# Designing a minibinder for NrdI

The target is protein NrdI from Rhizobium johnstonii.

Target sequence: MGLIVYYSSRSENTHRFVAKLGLRAARIPPSGAAGAFHIREPFVLIVPTYSGDGGKGAVPKQVIRFLNDAENRGHIRGVIAAGNSNFGETYGLAGDVVSQKCQVPYLYRFELLGTEADVANVKHGMERFWTREHL

Starting binder: QRFDFGSPEALKEILRRLRRGEASAEEVRPEVSTSGPNSLFDPLLRFLLYAALYAMIDARVERTDAAREAARRALDELEEAIERAEARQ

Structure prediction before any mutation:
Amino acid sequence: MGLIVYYSSRSENTHRFVAKLGLRAARIPPSGAAGAFHIREPFVLIVPTYSGDGGKGAVPKQVIRFLNDAENRGHIRGVIAAGNSNFGETYGLAGDVVSQKCQVPYLYRFELLGTEADVANVKHGMERFWTREHL
Amino acid sequence: QRFDFGSPEALKEILRRLRRGEASAEEVRPEVSTSGPNSLFDPLLRFLLYAALYAMIDARVERTDAAREAARRALDELEEAIERAEARQ
């Protein structure tokens, strides 16, 4: 029942993680077409974190454009973030920003490509999260 | 503030209060959000806790036997996951 919507940079790290999940997924376009990309069903967002001093710019601009559409934003049910702990204490900050702005739970975070344990945990958590009757 | 998420014992106490109606999912859910992503000792447990809390909220809104059973099952699975995480320590 559930849909994953995700963004992945040129590194493709997030794309490879999502592929390992084997769940239904849709990729946010990497270009300015992200604002014309529309989702009409409930979804969980997987987003990489871009880290800079002070946390500004943590959310990829393509994700921001996608969520600026009120209909897209109305379907988000949770966020999962990829981060890089080598950038300091705020790895996965994109998850905090999206969670706060969209008023949805920050469900999970993992580093870079994620481990096989992260893949198993997200698969398990998504299965439980989507068994709710009215998502 | 009112709920501690930092240990297996603390989480089990939250589950006990939820099962007995001594706390509601609507009370617990915002404290999970404000506690930050590192508040639980195991990352899967945060995910499963949210799943259980939303199932309980759905059960209160829908008031069907199916929704109540889904909530009970989610709490049971969360408890089992807490025990597995505890055993791995």

Every structure and binding outcome here comes from prediction rather than measurement.

## The loop and the flanking helices

Binder loop residue N38 forms a hydrogen bond with target R109. Does N38D strengthen or weaken the complex? It is predicted to do neither, so the starting design remains the parent, the best design so far and the base for each new round. D38 makes a salt bridge with R109, but the cost of drawing two charges out of water may offset their attraction.

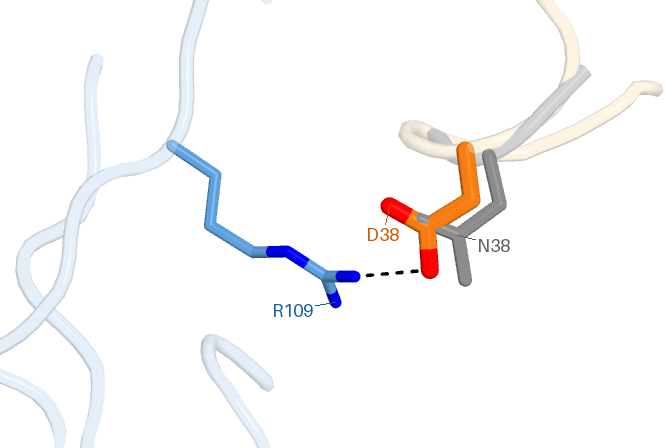
N38D beside target R109, with the old side chain gray, the new one orange and the target blue. The close-ups each come from a single predicted structure, whose polar contacts are dashed; the text follows the consensus of the predictions, so the two can differ.

R29, in binder helix 2, has no steady contact with the target. Should we worry that R29K might wreck binding? No, predicted binding is about the same, and the parent stays. Lysine keeps the positive charge and likewise finds no lasting partner.

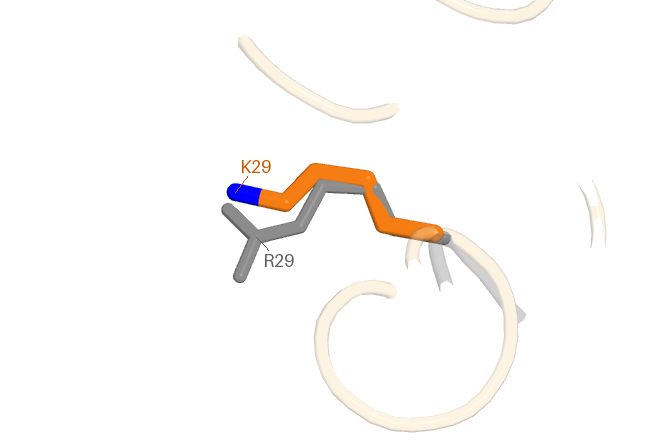
R29K, with no target residue close enough to draw.

E77, in binder helix 4, rests against target R128 and forms a salt bridge with it. Is the E77D variant a poorer binder than the parent? No, it is predicted to be better, and it becomes the parent. D77 keeps both interactions and adds a hydrogen bond to target H124. The shorter side chain may place its carboxylate where both partners can reach it.

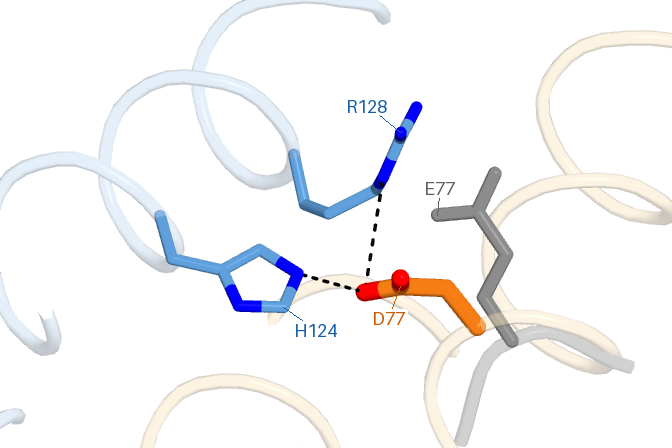
E77D with target H124 and R128.

L15, in binder helix 1, makes no lasting target contact. Does L15A tighten or loosen the complex? Neither, by prediction, and we keep the parent. A15 also stays off the target, and the contacts gained and lost elsewhere seem to have little net effect.

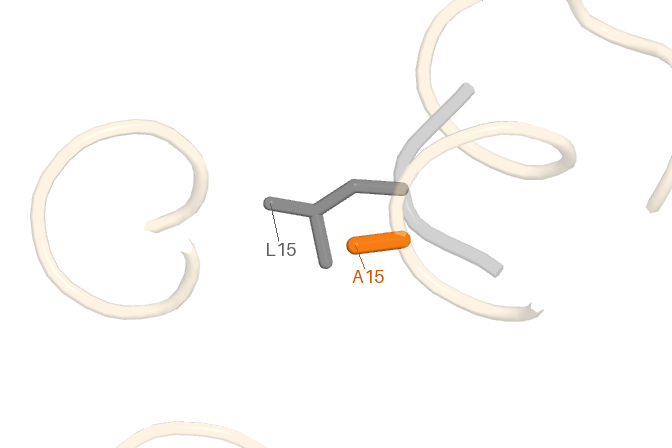
L15A, with no target residue within drawing distance.

## Helix 3 and the rim of the interface

Y54, in binder helix 3, lies against target P105 and F129. Is there reason to fear Y54D? Yes, binding is predicted to worsen greatly, and the mutation is dropped. D54 trades that packing for a salt bridge with target R132. Aspartate holds its charge close to the backbone and is a poor helix former, which may matter more than the missing ring.

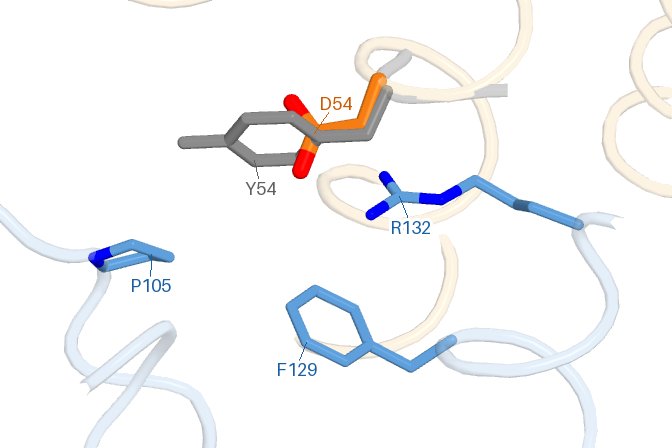
Y54D with target P105, F129 and R132.

In the parent, binder P30 and N38 have no steady target partner, Y54 meets target P105 and F129, and binder R73 sits near the like charge of target R128. Does P30R+N38D+Y54F+R73E make a poorer binder? No, it makes a slightly better one in the prediction, and all four mutations carry forward.

R30 stays off the target, D38 pairs with target R109, F54 preserves the ring contacts, and E73 only grazes R128. Relief of charge repulsion could help, but we cannot credit any one mutation.

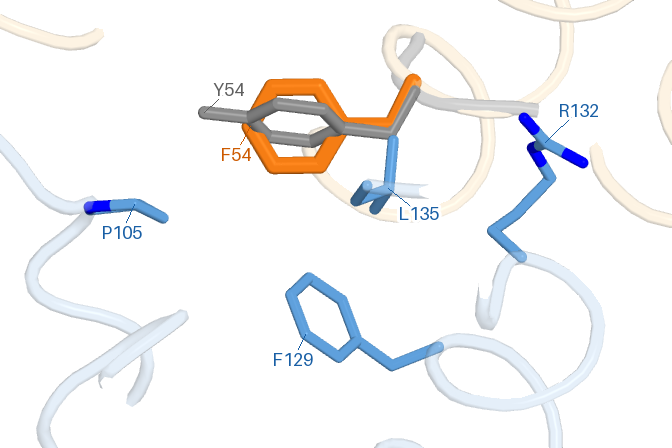
Y54F with target P105, F129, R132 and L135.

R68, in binder helix 4, has no regular partner on the target. Does R68Y strengthen or weaken the complex? The model says neither, so the parent stands. Y68 finds no partner either. Elsewhere, binder F47 loses touch with target V122, and binder D58 loses its salt bridge to target R132, apparently at little cost.

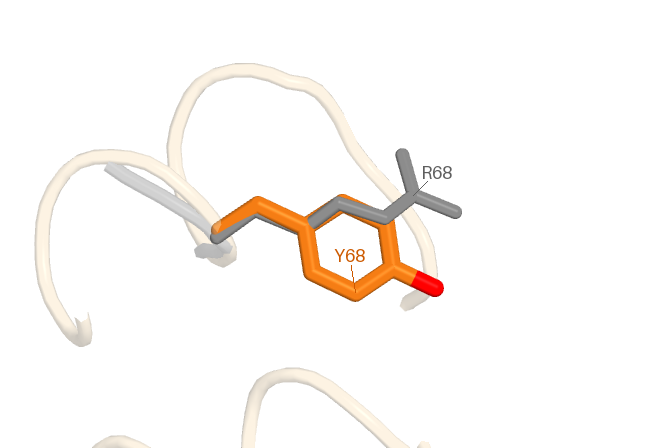
R68Y, with no target residue near enough to show.

Binder loop residue P37 touches target Y106 and R109. In helix 3, L48 leans on target H124 and R128 while D58 pairs with target R132, and in helix 4, R84 brushes H124. Should we worry about P37W+L48T+D58Q+R84T? Yes, predicted binding is far worse, and the set is discarded.

W37 spreads along target Y106 through R109, T48 hydrogen-bonds to R128, Q58 meets target E133, and T84 has no steady contact. The binder shifts, losing its D38 salt bridge, its P43 contact with target Y108 and its L44 contact with target H124. The new contacts may come at the expense of the overall fit, though no single culprit is isolated.

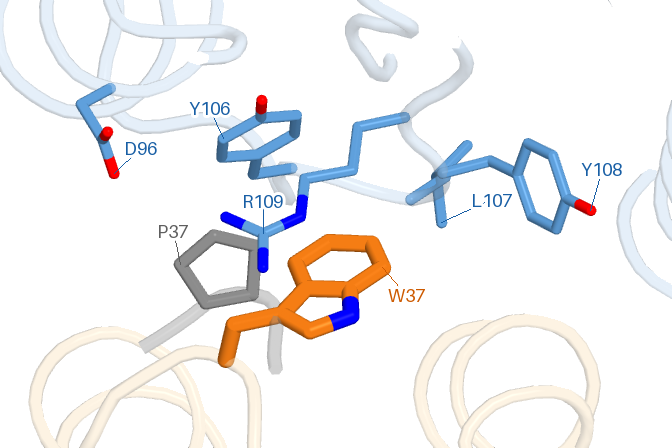
P37W with target D96, Y106, L107, Y108 and R109.

Binder F54 sits against target P105 and F129. Is the F54E variant a poorer binder than the parent? No, it is predicted to be equivalent, and F54 stays. E54 gives up those contacts and lies against target R132. Glutamate is longer than aspartate and more at home in a helix, which may explain the contrast with Y54D, although the parents also differ.

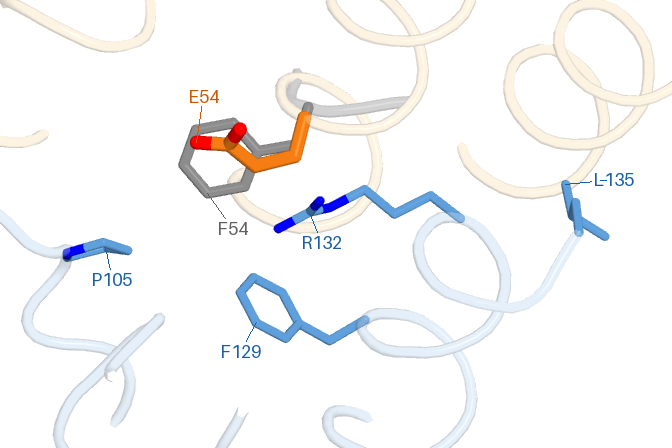
F54E with target P105, F129, R132 and L135.

Take that same binder ring on target P105 and F129. Does F54A strengthen or weaken the complex? Neither is predicted, and the parent is unchanged. A54 scarcely reaches F129, so the ring appears dispensable here, perhaps provided that its replacement supports the helix, as alanine does.

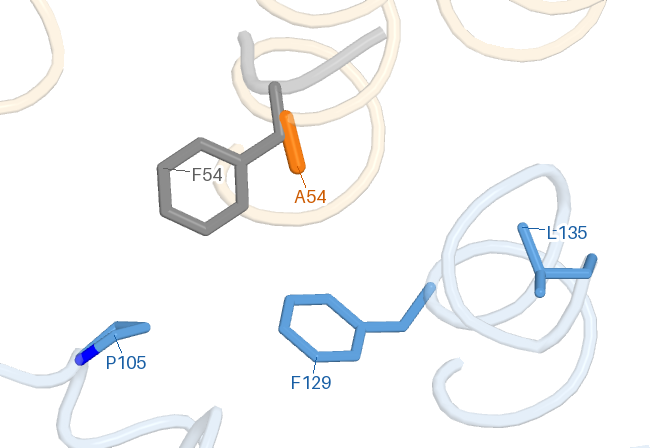
F54A with target P105, F129 and L135.

## The central patch and its neighbors

F47, in binder helix 3, nestles among target I80, L107, Y108, V122, G125, M126 and F129. Binder L44 touches target N121 and H124, while binder D38 and A74 meet target R109 and R128, respectively. Might D38Q+L44S+F47Y+A74M wreck binding? Yes, it is predicted to be far worse, and we keep the parent.

The binder cannot be placed with confidence, so there are no new contacts to read. Burying a tyrosine hydroxyl and removing leucine packing are plausible costs, but the four mutations cannot be separated.

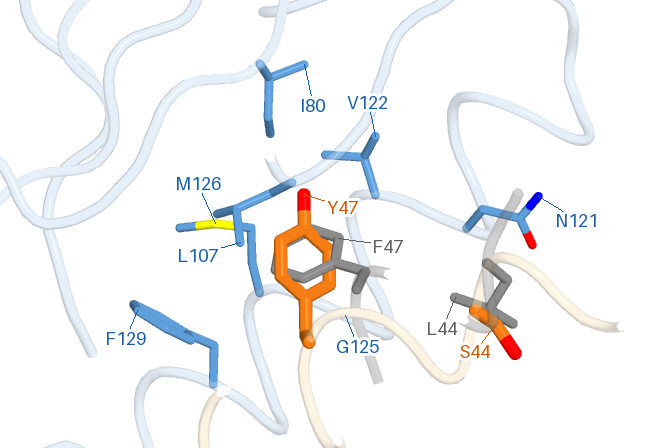
F47Y+L44S with target I80, L107, N121, V122, G125, M126 and F129.

Binder D38 pairs with target R109, and binder D77 engages target H124 and R128. In helix 3, Y50 covers target P105 and L107, and F54 covers P105 and F129. Is D38L+Y50F+F54G+D77E a poorer binder? Yes, a much poorer one by prediction, and it is set aside.

L38 and G54 have no steady partners, F50 keeps its packing, and E77 holds R128 but not H124. Several lost contacts, together with glycine's tendency to loosen a helix, may add up.

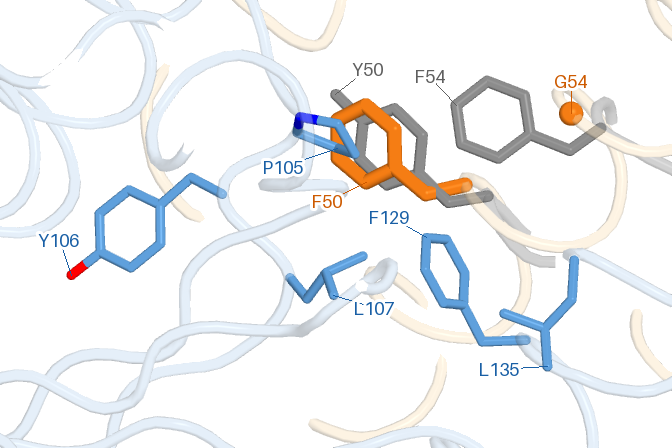
Y50F+F54G with target P105, Y106, L107, F129 and L135.

Binder F47 occupies the largely nonpolar patch around target L107, G125 and M126. Does F47I strengthen or weaken the complex? It strengthens the modelled complex, giving us a new parent.

I47 keeps target L107, Y108, G125 and M126 but no longer reaches I80, V122 or F129, and some contacts with target R128 and R132 disappear elsewhere. The contacts alone do not explain the gain. Perhaps a more compact hydrophobic side chain lets the helix settle with less strain.

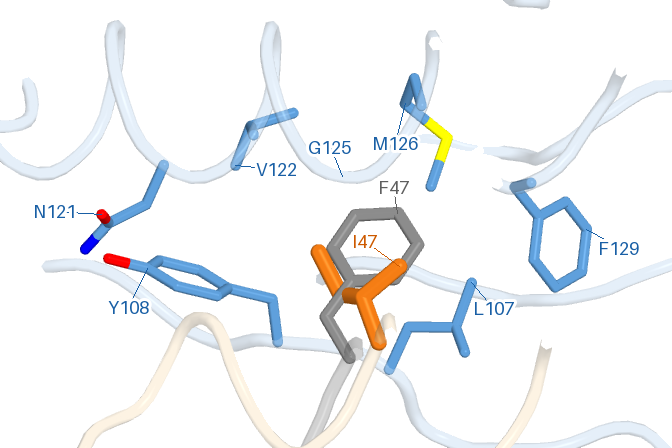
F47I with target L107, Y108, N121, V122, G125, M126 and F129.

Next along the binder helix, L48 rests on target R128. Should L48W concern us? Yes, binding is expected to fall sharply, so leucine stays. No reliable arrangement of the complex emerges. Tryptophan may simply be too bulky to lie against the target helix here.

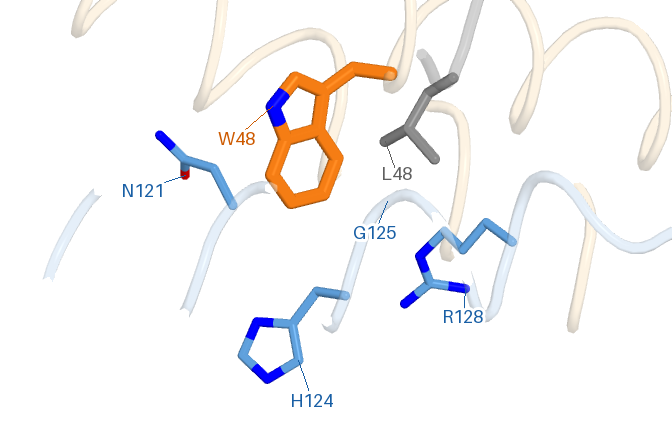
L48W with target N121, H124, G125 and R128.

One turn further on, binder A51 touches target F129. Is the A51E variant a poorer binder? Yes, it is predicted to be far poorer and is not kept. The model finds no convincing way to seat it. Although target arginines are nearby, a long, charged side chain probably fits badly where a methyl group met an aromatic ring.

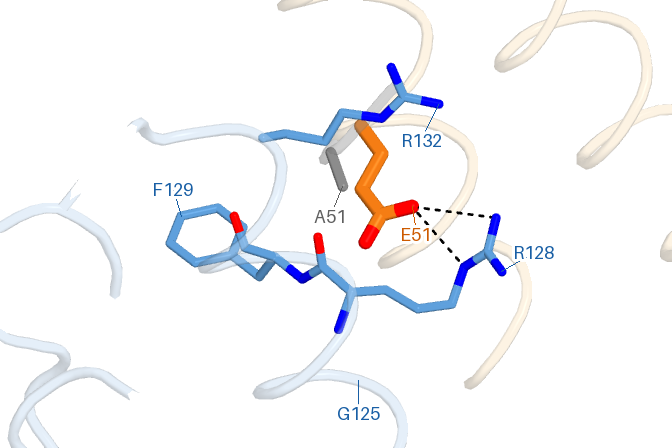
A51E with target G125, R128, F129 and R132.

Binder Y50 lies on target P105 and L107, M56 and E62 in binder helix 3 lack steady contacts, and binder D77 now only brushes target R128. Does Y50F+M56Q+E62D+D77E strengthen or weaken the complex? Neither, in the prediction, and the parent holds.

F50 keeps the packing, Q56 stays off the target, D62 grazes target R132, and E77 forms a salt bridge with R128. The tyrosine hydroxyl seems optional, and aspartate's earlier advantage at 77 may depend on context, though opposing effects could be cancelling.

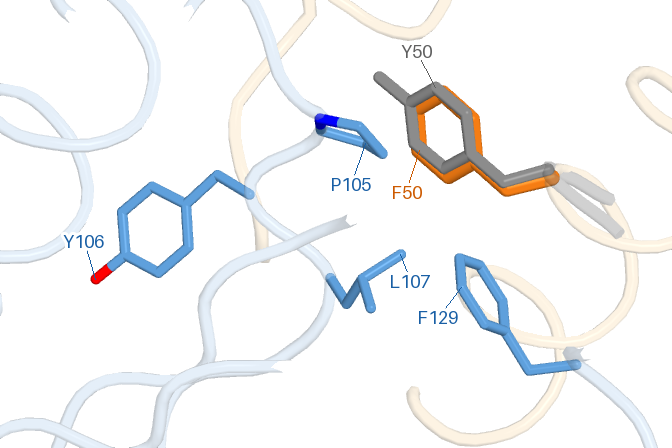
Y50F with target P105, Y106, L107 and F129.

Binder P37 meets target Y106 and R109, binder P43 and A51 in helix 3 meet target Y108 and F129, respectively, and binder D77 skims target R128. Need we worry about P37Q+P43M+A51Q+D77L? Yes, predicted binding is much worse, and the set is dropped. No trustworthy placement is found. Crowding at 51 would agree with A51E, but replacing two rigid prolines or the acid at 77 could also contribute.

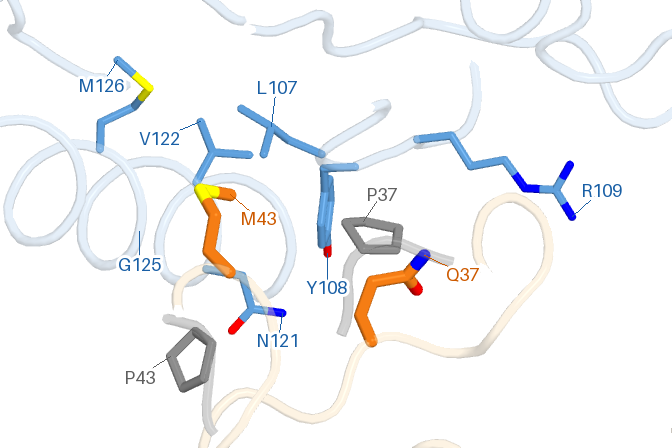
P37Q+P43M, with the old binder laid onto the new pose, near target residues including Y108, R109 and M126.

Binder I47 sits against target L107, Y108, G125 and M126. Is the I47H variant a poorer binder than the parent? Yes, far poorer by prediction, so isoleucine remains. The position of the binder becomes uncertain. Histidine's polar ring probably lacks the hydrogen-bond partners it would need in this greasy patch.

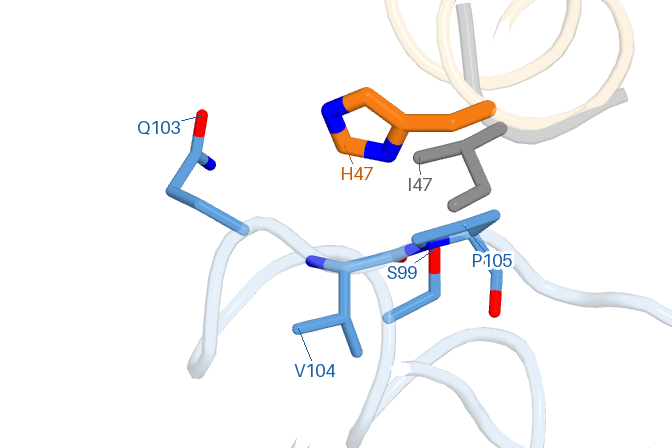
I47H, with the old binder laid onto the new pose, near target S99, Q103, V104 and P105.

## The whole interface

The best design carries P30R+N38D+F47I+Y54F+R73E+E77D. It is predicted to bind far better than the starting design, and its interface is modelled with confidence.

Final binder: QRFDFGSPEALKEILRRLRRGEASAEEVRREVSTSGPDSLFDPLLRILLYAALFAMIDARVERTDAAREAAREALDDLEEAIERAEARQ

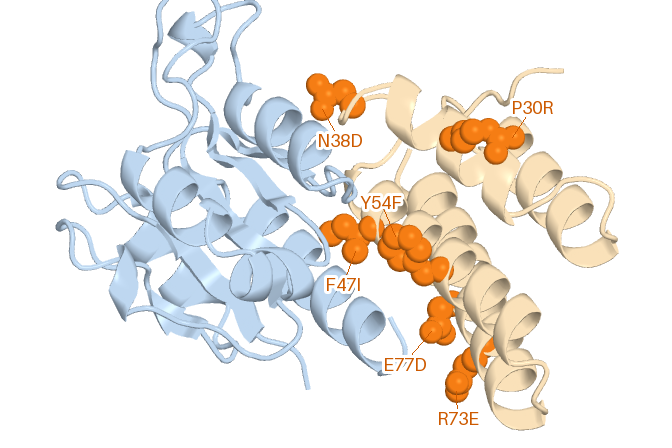
The final complex, with the target pale blue, the binder pale orange and side chains that differ from the start as orange spheres.

So what does NrdI want from a binder? The predictions favor a closely fitting, mostly nonpolar face on binder helix 3, formed by P43, L44, I47, L48, Y50 and A51. It lies across target P105 through Y108 and the target helix from N121 to F129, while binder R46 hydrogen-bonds to the backbone of target Y106. Isoleucine is favored over phenylalanine at 47, with leucine at 48 and a small alanine at 51. Position 50 packs similarly with either ring tried.

At the edges, the predictions favor keeping an acid at binder 77 near target H124 and R128, with aspartate ahead in the one direct comparison. Binder P37 and D38 meet target R109, though that salt bridge alone brings no predicted gain. Binder position 54 accepts an aromatic ring, alanine or glutamate.

The predictions argue against histidine at 47, tryptophan at 48, glutamate at 51 and aspartate at 54, and less directly against combinations that disturb the loop and helix 3 together. Above all, they favor keeping extra bulk and polar groups out of the central patch.